# Fitting a nanobody to a LexA repressor DNA-binding domain-containing protein

Covering a hydrophobic side chain is usually favorable, but covering a charged one costs water interactions that a binder must replace. The largely helical site on this target, a LexA repressor DNA-binding domain-containing protein, poses both tasks at once: isoleucines and a phenylalanine lie among acids, lysines and other polar groups.

Target sequence: MDINYKIIDTQRIIDYITSFPKGVSVEEIIQNSGADKLRVYPALFELEQSGFLEVLKREELGAPIMVRKRIH

Starting nanobody: QVQLVESGGGLVQAGGSLRLSCAASRSDVTVLLMGWYRQAPGKQRELVADIQRSGKANYADSVKGRFTIARDNAKNTAYLQMNSLKPEDTAVYYCNAVVLLGRVLDLWGQGTQVTVSS

Predicted structure:
């Protein structure tokens, strides 16, 4: 049986973000969500493109620093 | 090509109950998060409840103890049982789901009117 790490890591990131409706840092997601840190930034990119989250703060090079679940 | 199919809204007297349903139109998606938001006229859309794939639920303070969300993962369906309804619960209720189908999709239903008369 193959483990689908994309499902597992995406779920862990979603669960963490939904627990903090005012926002959460990307560093907190890396340290505390249980998701593999190498998958965090790609997952956040997909979640942003889907409309699930919005980025509250970015680094100069564009990487997200703070995110939260978007209300439409 | 995946859609959310909503049902269950309507008009009800204060103190009454309604049950909303929301199903993904395909069985081959993985539903990571499902829930409902609501929007009353002139107000911002607000979260009512959501439920993780694990079954862990989260509720707005205004509905705790009165509303219950559940999901059936085999049917990719969520249910919102709304008890002890108040006129303040009057709103359009929107189903929302975050799914994986090759990529992440954040899906929204078209909305279901719930009207609670005094």
């Amino acid at each position: 049986m193959d483990i689908n790490y994309k499902i597992i890591d995406t779920q862990r990131i979603i669960d963490y973000i939904t627990s903090f409706p005012k926002g959460v840092s990307v560093e907190e997601i890396i340290q505390n969500s249980g998701a593999d840190k190498l998958r965090v930034y790609p997952a956040l990119f997909e979640l942003e493109q889907s409309g699930f989250l919005e980025v509250l703060k970015r680094e100069e090079l564009g990487a997200p620093i703070m995110v939260r679940k978007r209300i439409h | 090509q995946v859609q959310l199919v909503e049902s269950g809204g309507g008009l009800v007297q204060a103190g009454g109950s309604l049950r909303l349903s929301c199903a993904a139109s395909r069985s081959d998606v993985t539903v990571l998060l499902m829930g409902w938001y609501r929007q009353a006229p002139g107000k911002q859309r607000e979260l009512v409840a959501d439920i993780q794939r694990s079954g862990k639920a989260n509720y707005a303070d205004s509905v705790k103890g009165r509303f219950t969300i559940a999901r059936d993962n085999a049917k990719n369906t969520a249910y919102l049982q709304m008890n002890s309804l108040k006129p303040e619960d009057t709103a359009v209720y929107y189903c929302n789901a975050v799914v994986l189908l090759g990529r992440v999709l954040d899906l929204w239903g078209q909305g279901t009117q719930v009207t609670v008369s005094s």

All structures and outcomes here are computed predictions, with no experimental confirmation. Numbering is sequential along each chain and follows no antibody scheme. Each round modifies the incumbent, the best design so far, and is judged against it. CDR1, CDR2 and CDR3 are the nanobody's binding loops.

## The CDR2 and CDR3 margins

Problem 1. Binder Ser54, in CDR2, has no steady contact with the target. What does adding a methyl group through S54T do?

Solution. The variant ranks better and becomes the incumbent. Thr54 only grazes target Gln11. Elsewhere, binder Asn96 gains a hydrogen bond to target Lys69, binder Tyr37 switches from bonding with that lysine to packing against it, and binder Asp106 loses its bond to the target Phe52 backbone. The benefit may therefore be indirect.

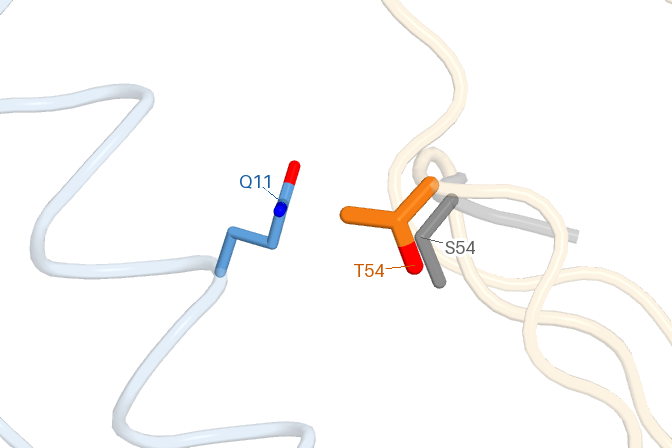
S54T beside target Gln11, with the old side chain gray, the new one orange and target residues blue. In every panel, a dashed line is a polar contact in that particular model; the text counts only contacts that most of the models share.

Problem 2. Binder Arg103, in CDR3, brushes target Lys6 and Glu46. How does R103F, exchanging charge for an aromatic ring, fare?

Solution. The ranking hardly moves, and the incumbent stays. Phe103 skims the same pair, while binder Leu100 gains contact with target Lys6. The ring probably buries too little surface to matter.

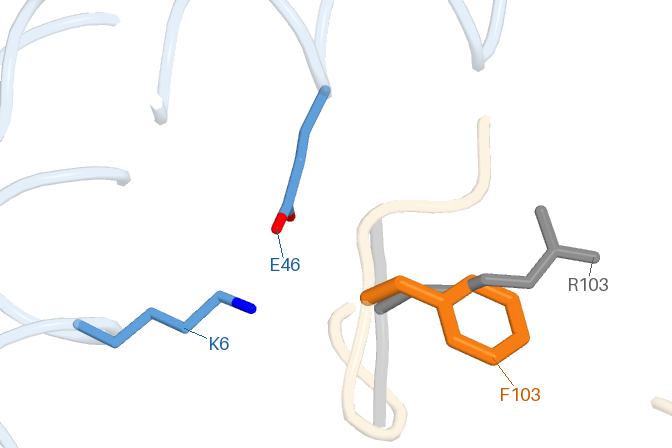
R103F with target Lys6 and Glu46.

## CDR3 and the neighboring loops

Problem 3. Binder Asn96, at the base of CDR3, hydrogen-bonds to target Lys69. What follows from N96Y?

Solution. A large predicted loss rules it out. Tyr96 lacks that bond and only just reaches target Phe52 and His72. Binder Tyr37 shifts from target Lys69 and Ile71 to His72, and binder Leu33 leaves target Ile14. The bulky ring seems to disturb its neighbors, and a new salt bridge from binder Asp50 to target Lys69 does not compensate.

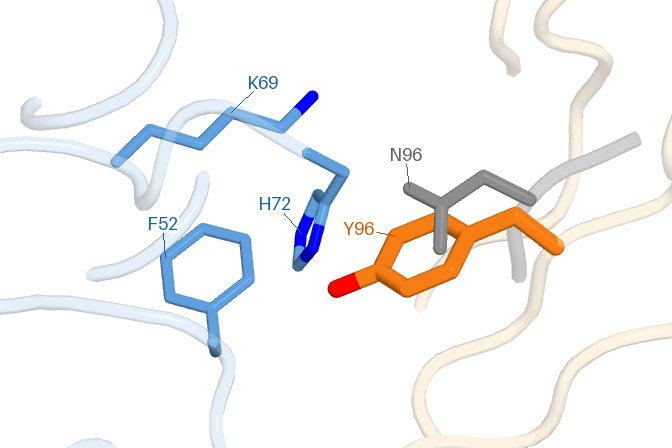
N96Y with target Phe52, Lys69 and His72.

Problem 4. Binder Leu32, in CDR1, rests on target Thr10 and Ile14. In CDR3, Asn96 bonds to target Lys69, Val98 meets target Ile14 and Phe52, and the Gly102 backbone bonds to target Lys6. What do L32P, N96L, V98L and G102I do together?

Solution. The variant is expected to be a much weaker binder and is dropped. No reliable placement on the target emerges. Proline may constrain CDR1, and leucine cannot replace asparagine's side-chain hydrogen bond, but no single cause is isolated.

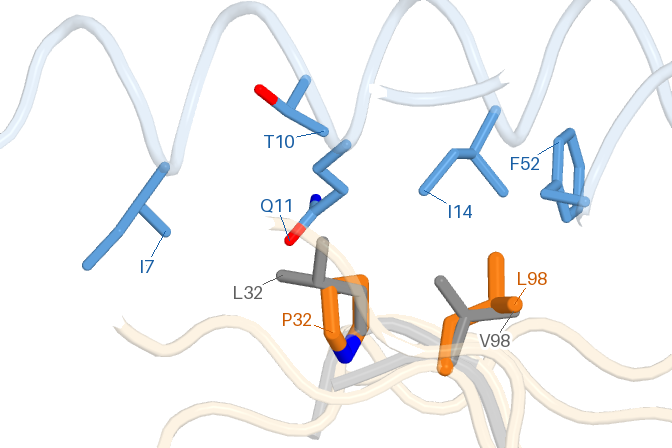
L32P and V98L, overlaid on the earlier pose, with target Ile7, Thr10, Gln11, Ile14 and Phe52.

Problem 5. Binder Leu100, in CDR3, lies against target Ile7. What happens when L100V shortens it?

Solution. Predicted binding is essentially unchanged, so leucine stays. Val100 makes only glancing contact with target Ile7, suggesting that close packing there is dispensable.

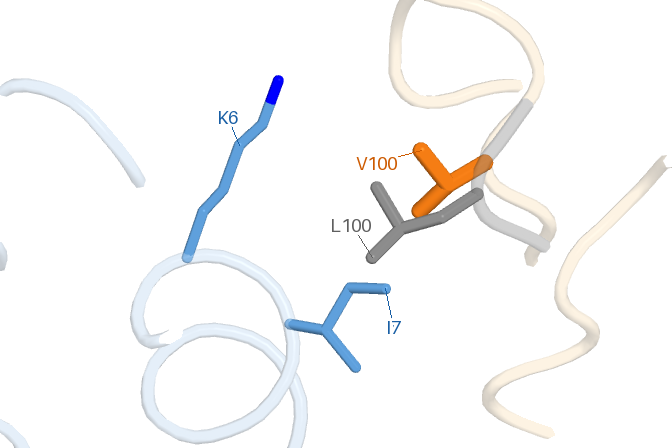
L100V with target Lys6 and Ile7.

Problem 6. Binder Arg103 sits at the fringe of target Lys6 and Glu46. How does the smaller, neutral amide of R103N compare?

Solution. It ranks about level and is not adopted. Asn103 keeps the same faint contacts. With arginine, phenylalanine and asparagine performing alike, this side chain appears to contribute little.

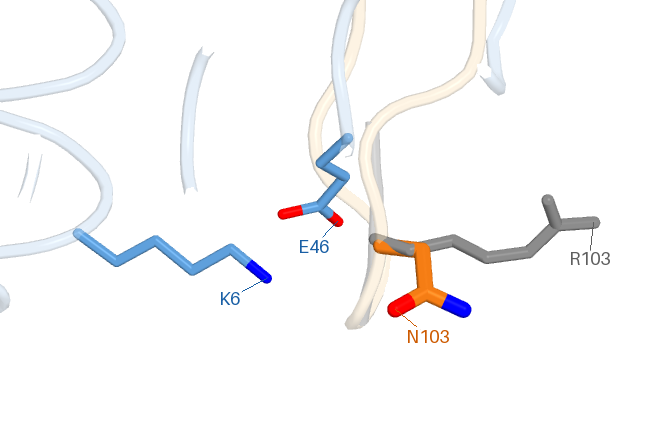
R103N with target Lys6 and Glu46.

Problem 7. Binder Arg53, in CDR2, leans on target Gln11. Binder Gly102 bonds to target Lys6, and binder Arg103 skims target Lys6 and Glu46. Binder Val104 contacts target Glu46, Leu47 and Ser50, its backbone bonding to that glutamate. What comes of R53A, G102T, R103K and V104L?

Solution. There is no clear predicted gain or loss, and the incumbent remains. The nanobody, however, sits differently. Ala53 now meets target Glu46, Gln49 and Ser50, while Leu104 covers target Ile7, Thr10, Gln11 and Ile14. They form backbone hydrogen bonds with target Glu46 and Gln11, respectively. Thr102 has no steady partner, and Lys103 grazes target Gln11. Similar rankings can conceal different interfaces.

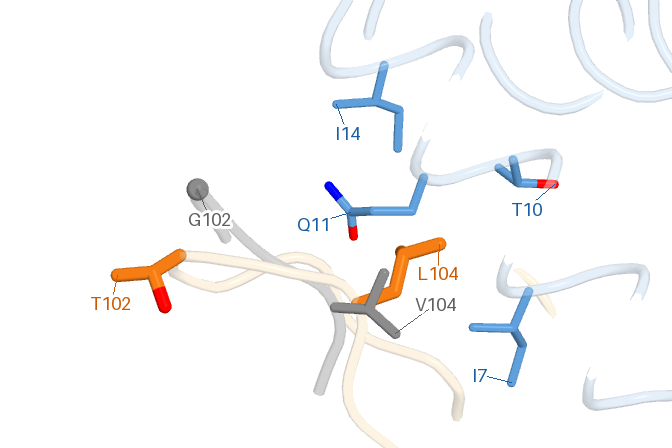
V104L and G102T, with the old binder overlaid on the new pose, beside target Ile7, Thr10, Gln11 and Ile14.

Problem 8. Binder Leu100 contacts target Ile7. What is the effect of removing its side chain with L100G?

Solution. This is predicted to destabilize the complex greatly and is discarded. The binding geometry becomes uncertain. Since valine is tolerated, the position may need some hydrophobic bulk, or glycine may leave CDR3 too flexible.

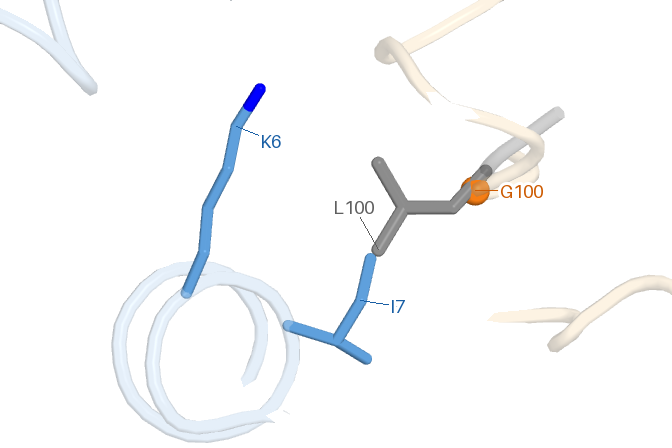
L100G with target Lys6 and Ile7.

Problem 9. Binder Leu32 meets target Thr10 and Ile14. In CDR3, Gly102 bonds to target Lys6, Arg103 brushes target Lys6 and Glu46, and Asp106 lies against target Gly51 and Phe52. How do L32I, G102D, R103Q and D106L fare?

Solution. The set ranks far worse and is not kept. Without a dependable structure, contacts cannot explain why. The tolerance of position 103 makes R103Q a less likely cause, but the substitutions cannot be separated.

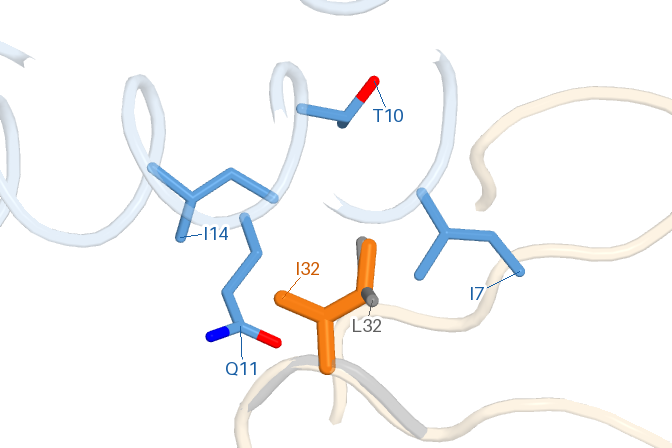
L32I, overlaid on the earlier pose, with target Ile7, Thr10, Gln11 and Ile14.

Problem 10. Binder Leu100 offers target Ile7 a branched aliphatic surface. What does the aromatic substitution L100Y do?

Solution. A weaker binder is expected, so leucine remains. Tyr100 still meets target Ile7, and binder Tyr37 regains its bond to target Lys69. However, binder Leu32 loses target Thr10 and binder Val98 loses target Ile14. Accommodating the ring may loosen nearby packing.

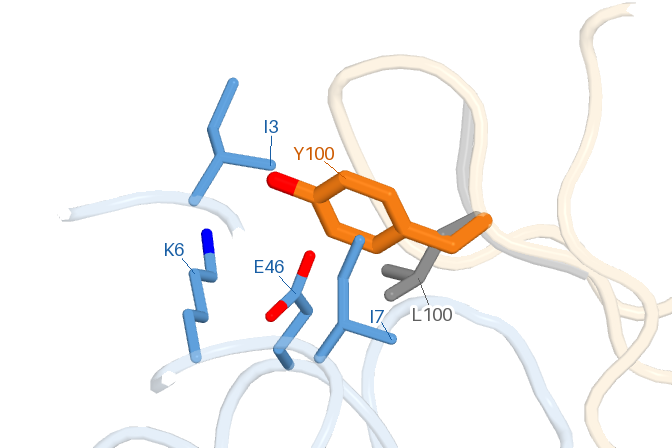
L100Y with target Ile3, Lys6, Ile7 and Glu46.

Problem 11. Binder Gln52, in CDR2, touches target Asp15. In CDR3, Val98 contacts target Ile14 and Phe52, Gly102 bonds to target Lys6, and Val104 engages target Glu46, Leu47 and Ser50. What results from Q52Y, V98Y, G102Q and V104K?

Solution. The predicted loss is large, and the incumbent stands. The variant cannot be placed with confidence. All four residues grow, so crowding is plausible, though no contacts are available to support this.

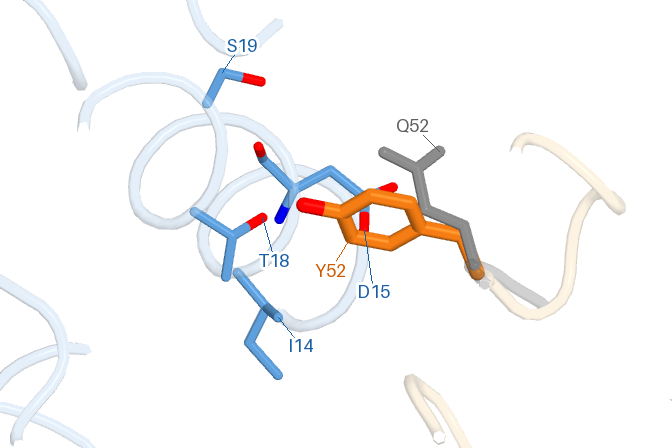
Q52Y, overlaid on the earlier pose, with target Ile14, Asp15, Thr18 and Ser19.

Problem 12. Binder Leu32 covers target Thr10 and Ile14. In CDR3, Leu100 meets target Ile7, Gly102 bonds to target Lys6, and Arg103 grazes target Lys6 and Glu46. Where do L32N, L100I, G102S and R103E leave the design?

Solution. It ranks worse and is set aside. Asn32 contacts target Gln11 and Ile14, and Ile100 moves to target Thr10. Ser102 loses the backbone bond and, like Glu103, makes only faint contact. Binder Leu33 trades target Ile14 for Thr18 and Lys69, while binder Tyr37 loses its packing against target Lys69 and Ile71. The cost may be spread across these changes.

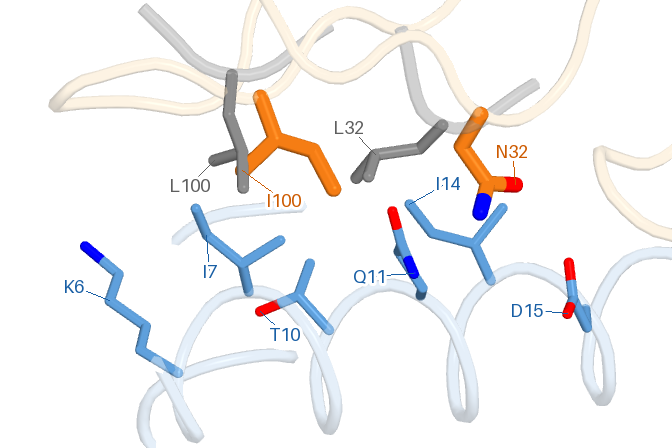
L32N and L100I with target Lys6, Ile7, Thr10, Gln11, Ile14 and Asp15.

## Along the target helix bearing Gln11 and Asp15

Problem 13. In CDR1, Leu32 touches target Thr10 and Ile14, and Leu33 shares that isoleucine. In CDR2, Gln52 meets target Asp15, while Lys56 has no steady partner. What do L32I, L33G, Q52R and K56R do?

Solution. Together they are predicted to stabilize the complex greatly, and all four enter the incumbent. Arg52 lies against target Gln11 and Asp15, forming a salt bridge with the latter. Ile32 contacts target Thr10 and Gln11; that glutamine also brushes Gly33 and gains a backbone hydrogen bond with binder Arg53. Binder Leu100 moves from target Ile7 to Ile3, and binder Val104 loses its bond to target Glu46 and its contact with target Ser50.

Removing the Leu33 side chain may let the loops resettle while arginine pairs with the acid, but no substitution earns the credit alone. L32I also appears in the rejected set from round 9.

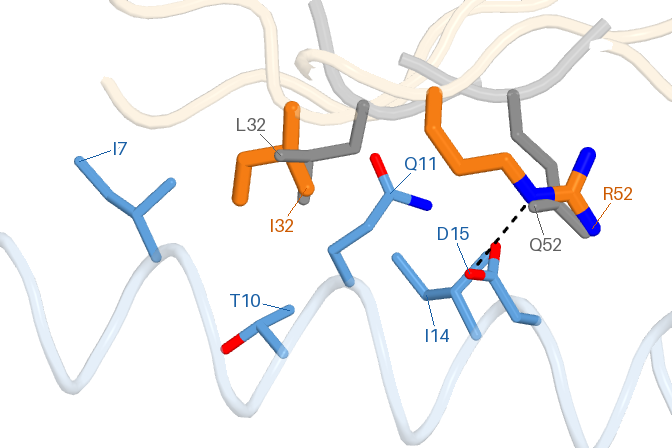
L32I and Q52R with target Ile7, Thr10, Gln11, Ile14 and Asp15.

Problem 14. Binder Val98 spans target Ile14 and Phe52. How does trimming it with V98A affect the complex?

Solution. The result is a predicted loss, so valine stays. Ala98 scarcely reaches target Ile14 and loses target Phe52. Binder Arg53 gives up its bond to target Gln11, although binder Leu100 recovers target Ile7. Alanine is probably too small to cover this hydrophobic patch.

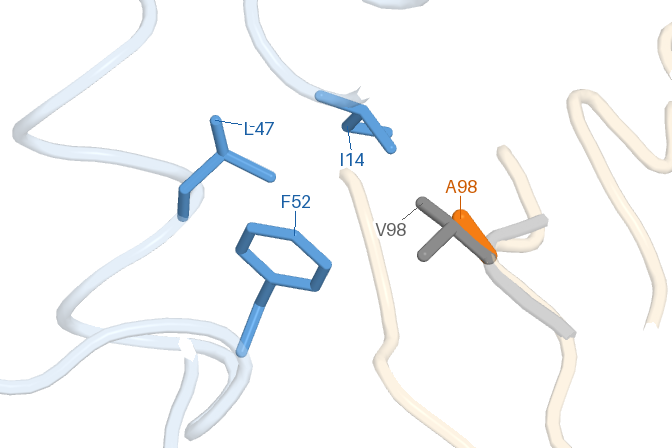
V98A with target Ile14, Leu47 and Phe52.

Problem 15. Binder Ile32 sits against target Thr10 and Gln11. What happens with the longer, more flexible side chain of I32M?

Solution. The variant ranks far worse, and isoleucine is retained. Met32 reaches target Ile7, Thr10 and Ile14, and binder Gly33 gains a backbone bond to target Gln11. Yet binder Arg52 and Arg53 lose their contacts with that glutamine, and binder Leu100 slips from target Ile3 back to Ile7. Methionine may undo part of the arrangement reached in round 13.

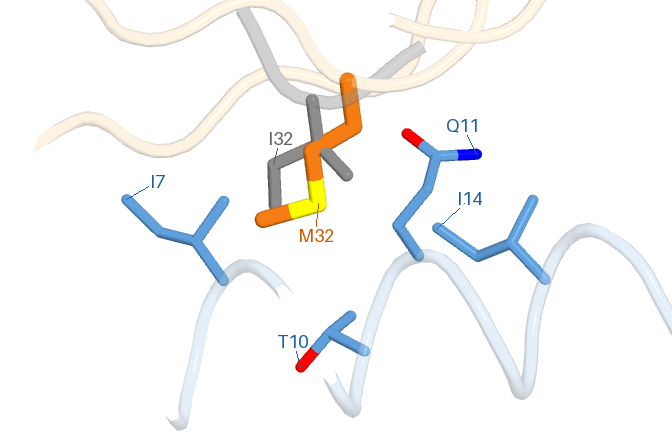
I32M with target Ile7, Thr10, Gln11 and Ile14.

Problem 16. Binder Arg52 contacts target Gln11 and forms a salt bridge with target Asp15. What follows from R52I?

Solution. It is predicted to destabilize the complex and is not kept. Ile52 touches both residues but cannot pair charges. Target Asp15 instead gains a salt bridge with binder Arg56 and a hydrogen bond with binder Asn58. These apparently fall short of arginine's polar interactions at position 52.

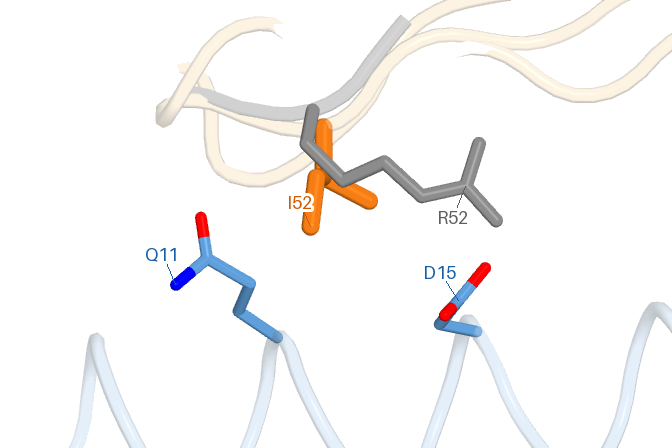
R52I with target Gln11 and Asp15.

Problem 17. Binder Arg53 makes a backbone hydrogen bond with target Gln11. What does removing its side chain through R53G do?

Solution. The variant is expected to be a stronger binder and becomes the incumbent. Gly53 makes a backbone bond with target Asp15, and binder Ile32 gains one with target Gln11. Binder Arg52 leaves that glutamine and exchanges its salt bridge for a hydrogen bond to the target Asp15 backbone. Glycine's conformational freedom may permit this fit, which ranks better even though binder Asp50 now approaches the like charge of target Asp15.

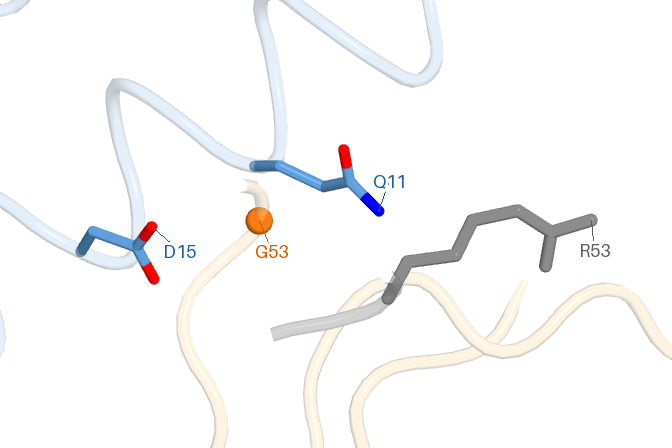
R53G, with the old binder overlaid on the new pose, beside target Gln11 and Asp15.

## The whole interface

The best design comes from round 17 and carries L32I, L33G, Q52R, R53G, S54T and K56R. It ranks far better than the start, and its interface is predicted with confidence.

Final nanobody: QVQLVESGGGLVQAGGSLRLSCAASRSDVTVIGMGWYRQAPGKQRELVADIRGTGRANYADSVKGRFTIARDNAKNTAYLQMNSLKPEDTAVYYCNAVVLLGRVLDLWGQGTQVTVSS

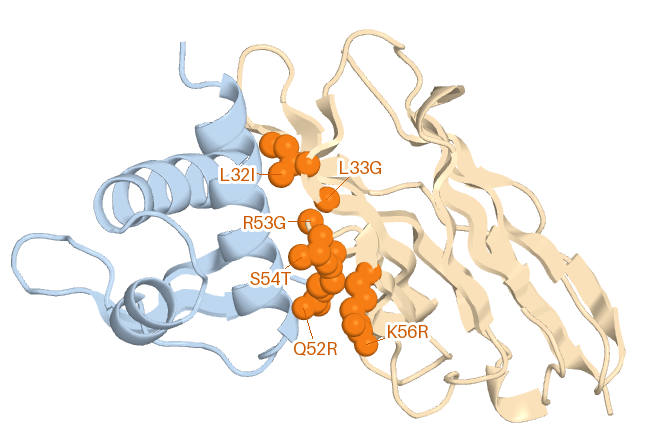
The final complex, with the target pale blue, the binder pale orange and side chains that differ from the start as orange spheres.

The predictions favor moderately sized aliphatic side chains along the target helix: binder Ile32 against target Thr10 and Gln11, binder Val98 against target Ile14 and nearby Phe52, and binder Leu100 against target Ile3. They disfavor methionine at 32, alanine at 98, and glycine or tyrosine at 100, although position 100 is tested only before its contacts shift.

For the polar surface, they favor binder Asn96 over tyrosine beside target Lys69, and binder Arg52 over isoleucine beside target Asp15, with glycine at 53. In the final model that arginine hydrogen-bonds to target Ser19 and the Asp15 backbone, so its value probably extends beyond charge pairing.

Binder Tyr37, Arg45 and Trp108 gather around target Ile71, while binder Val104 and Asp106 cover target Glu46 and Ser50 through Phe52; none is tested alone. Neither is binder Gly102, though no set replacing it ranks better. Binder position 103 appears permissive. Overall, the predictions favor closely sized hydrophobic contacts and a CDR2 free to form backbone hydrogen bonds, without bulky rings at binder positions 96 or 100.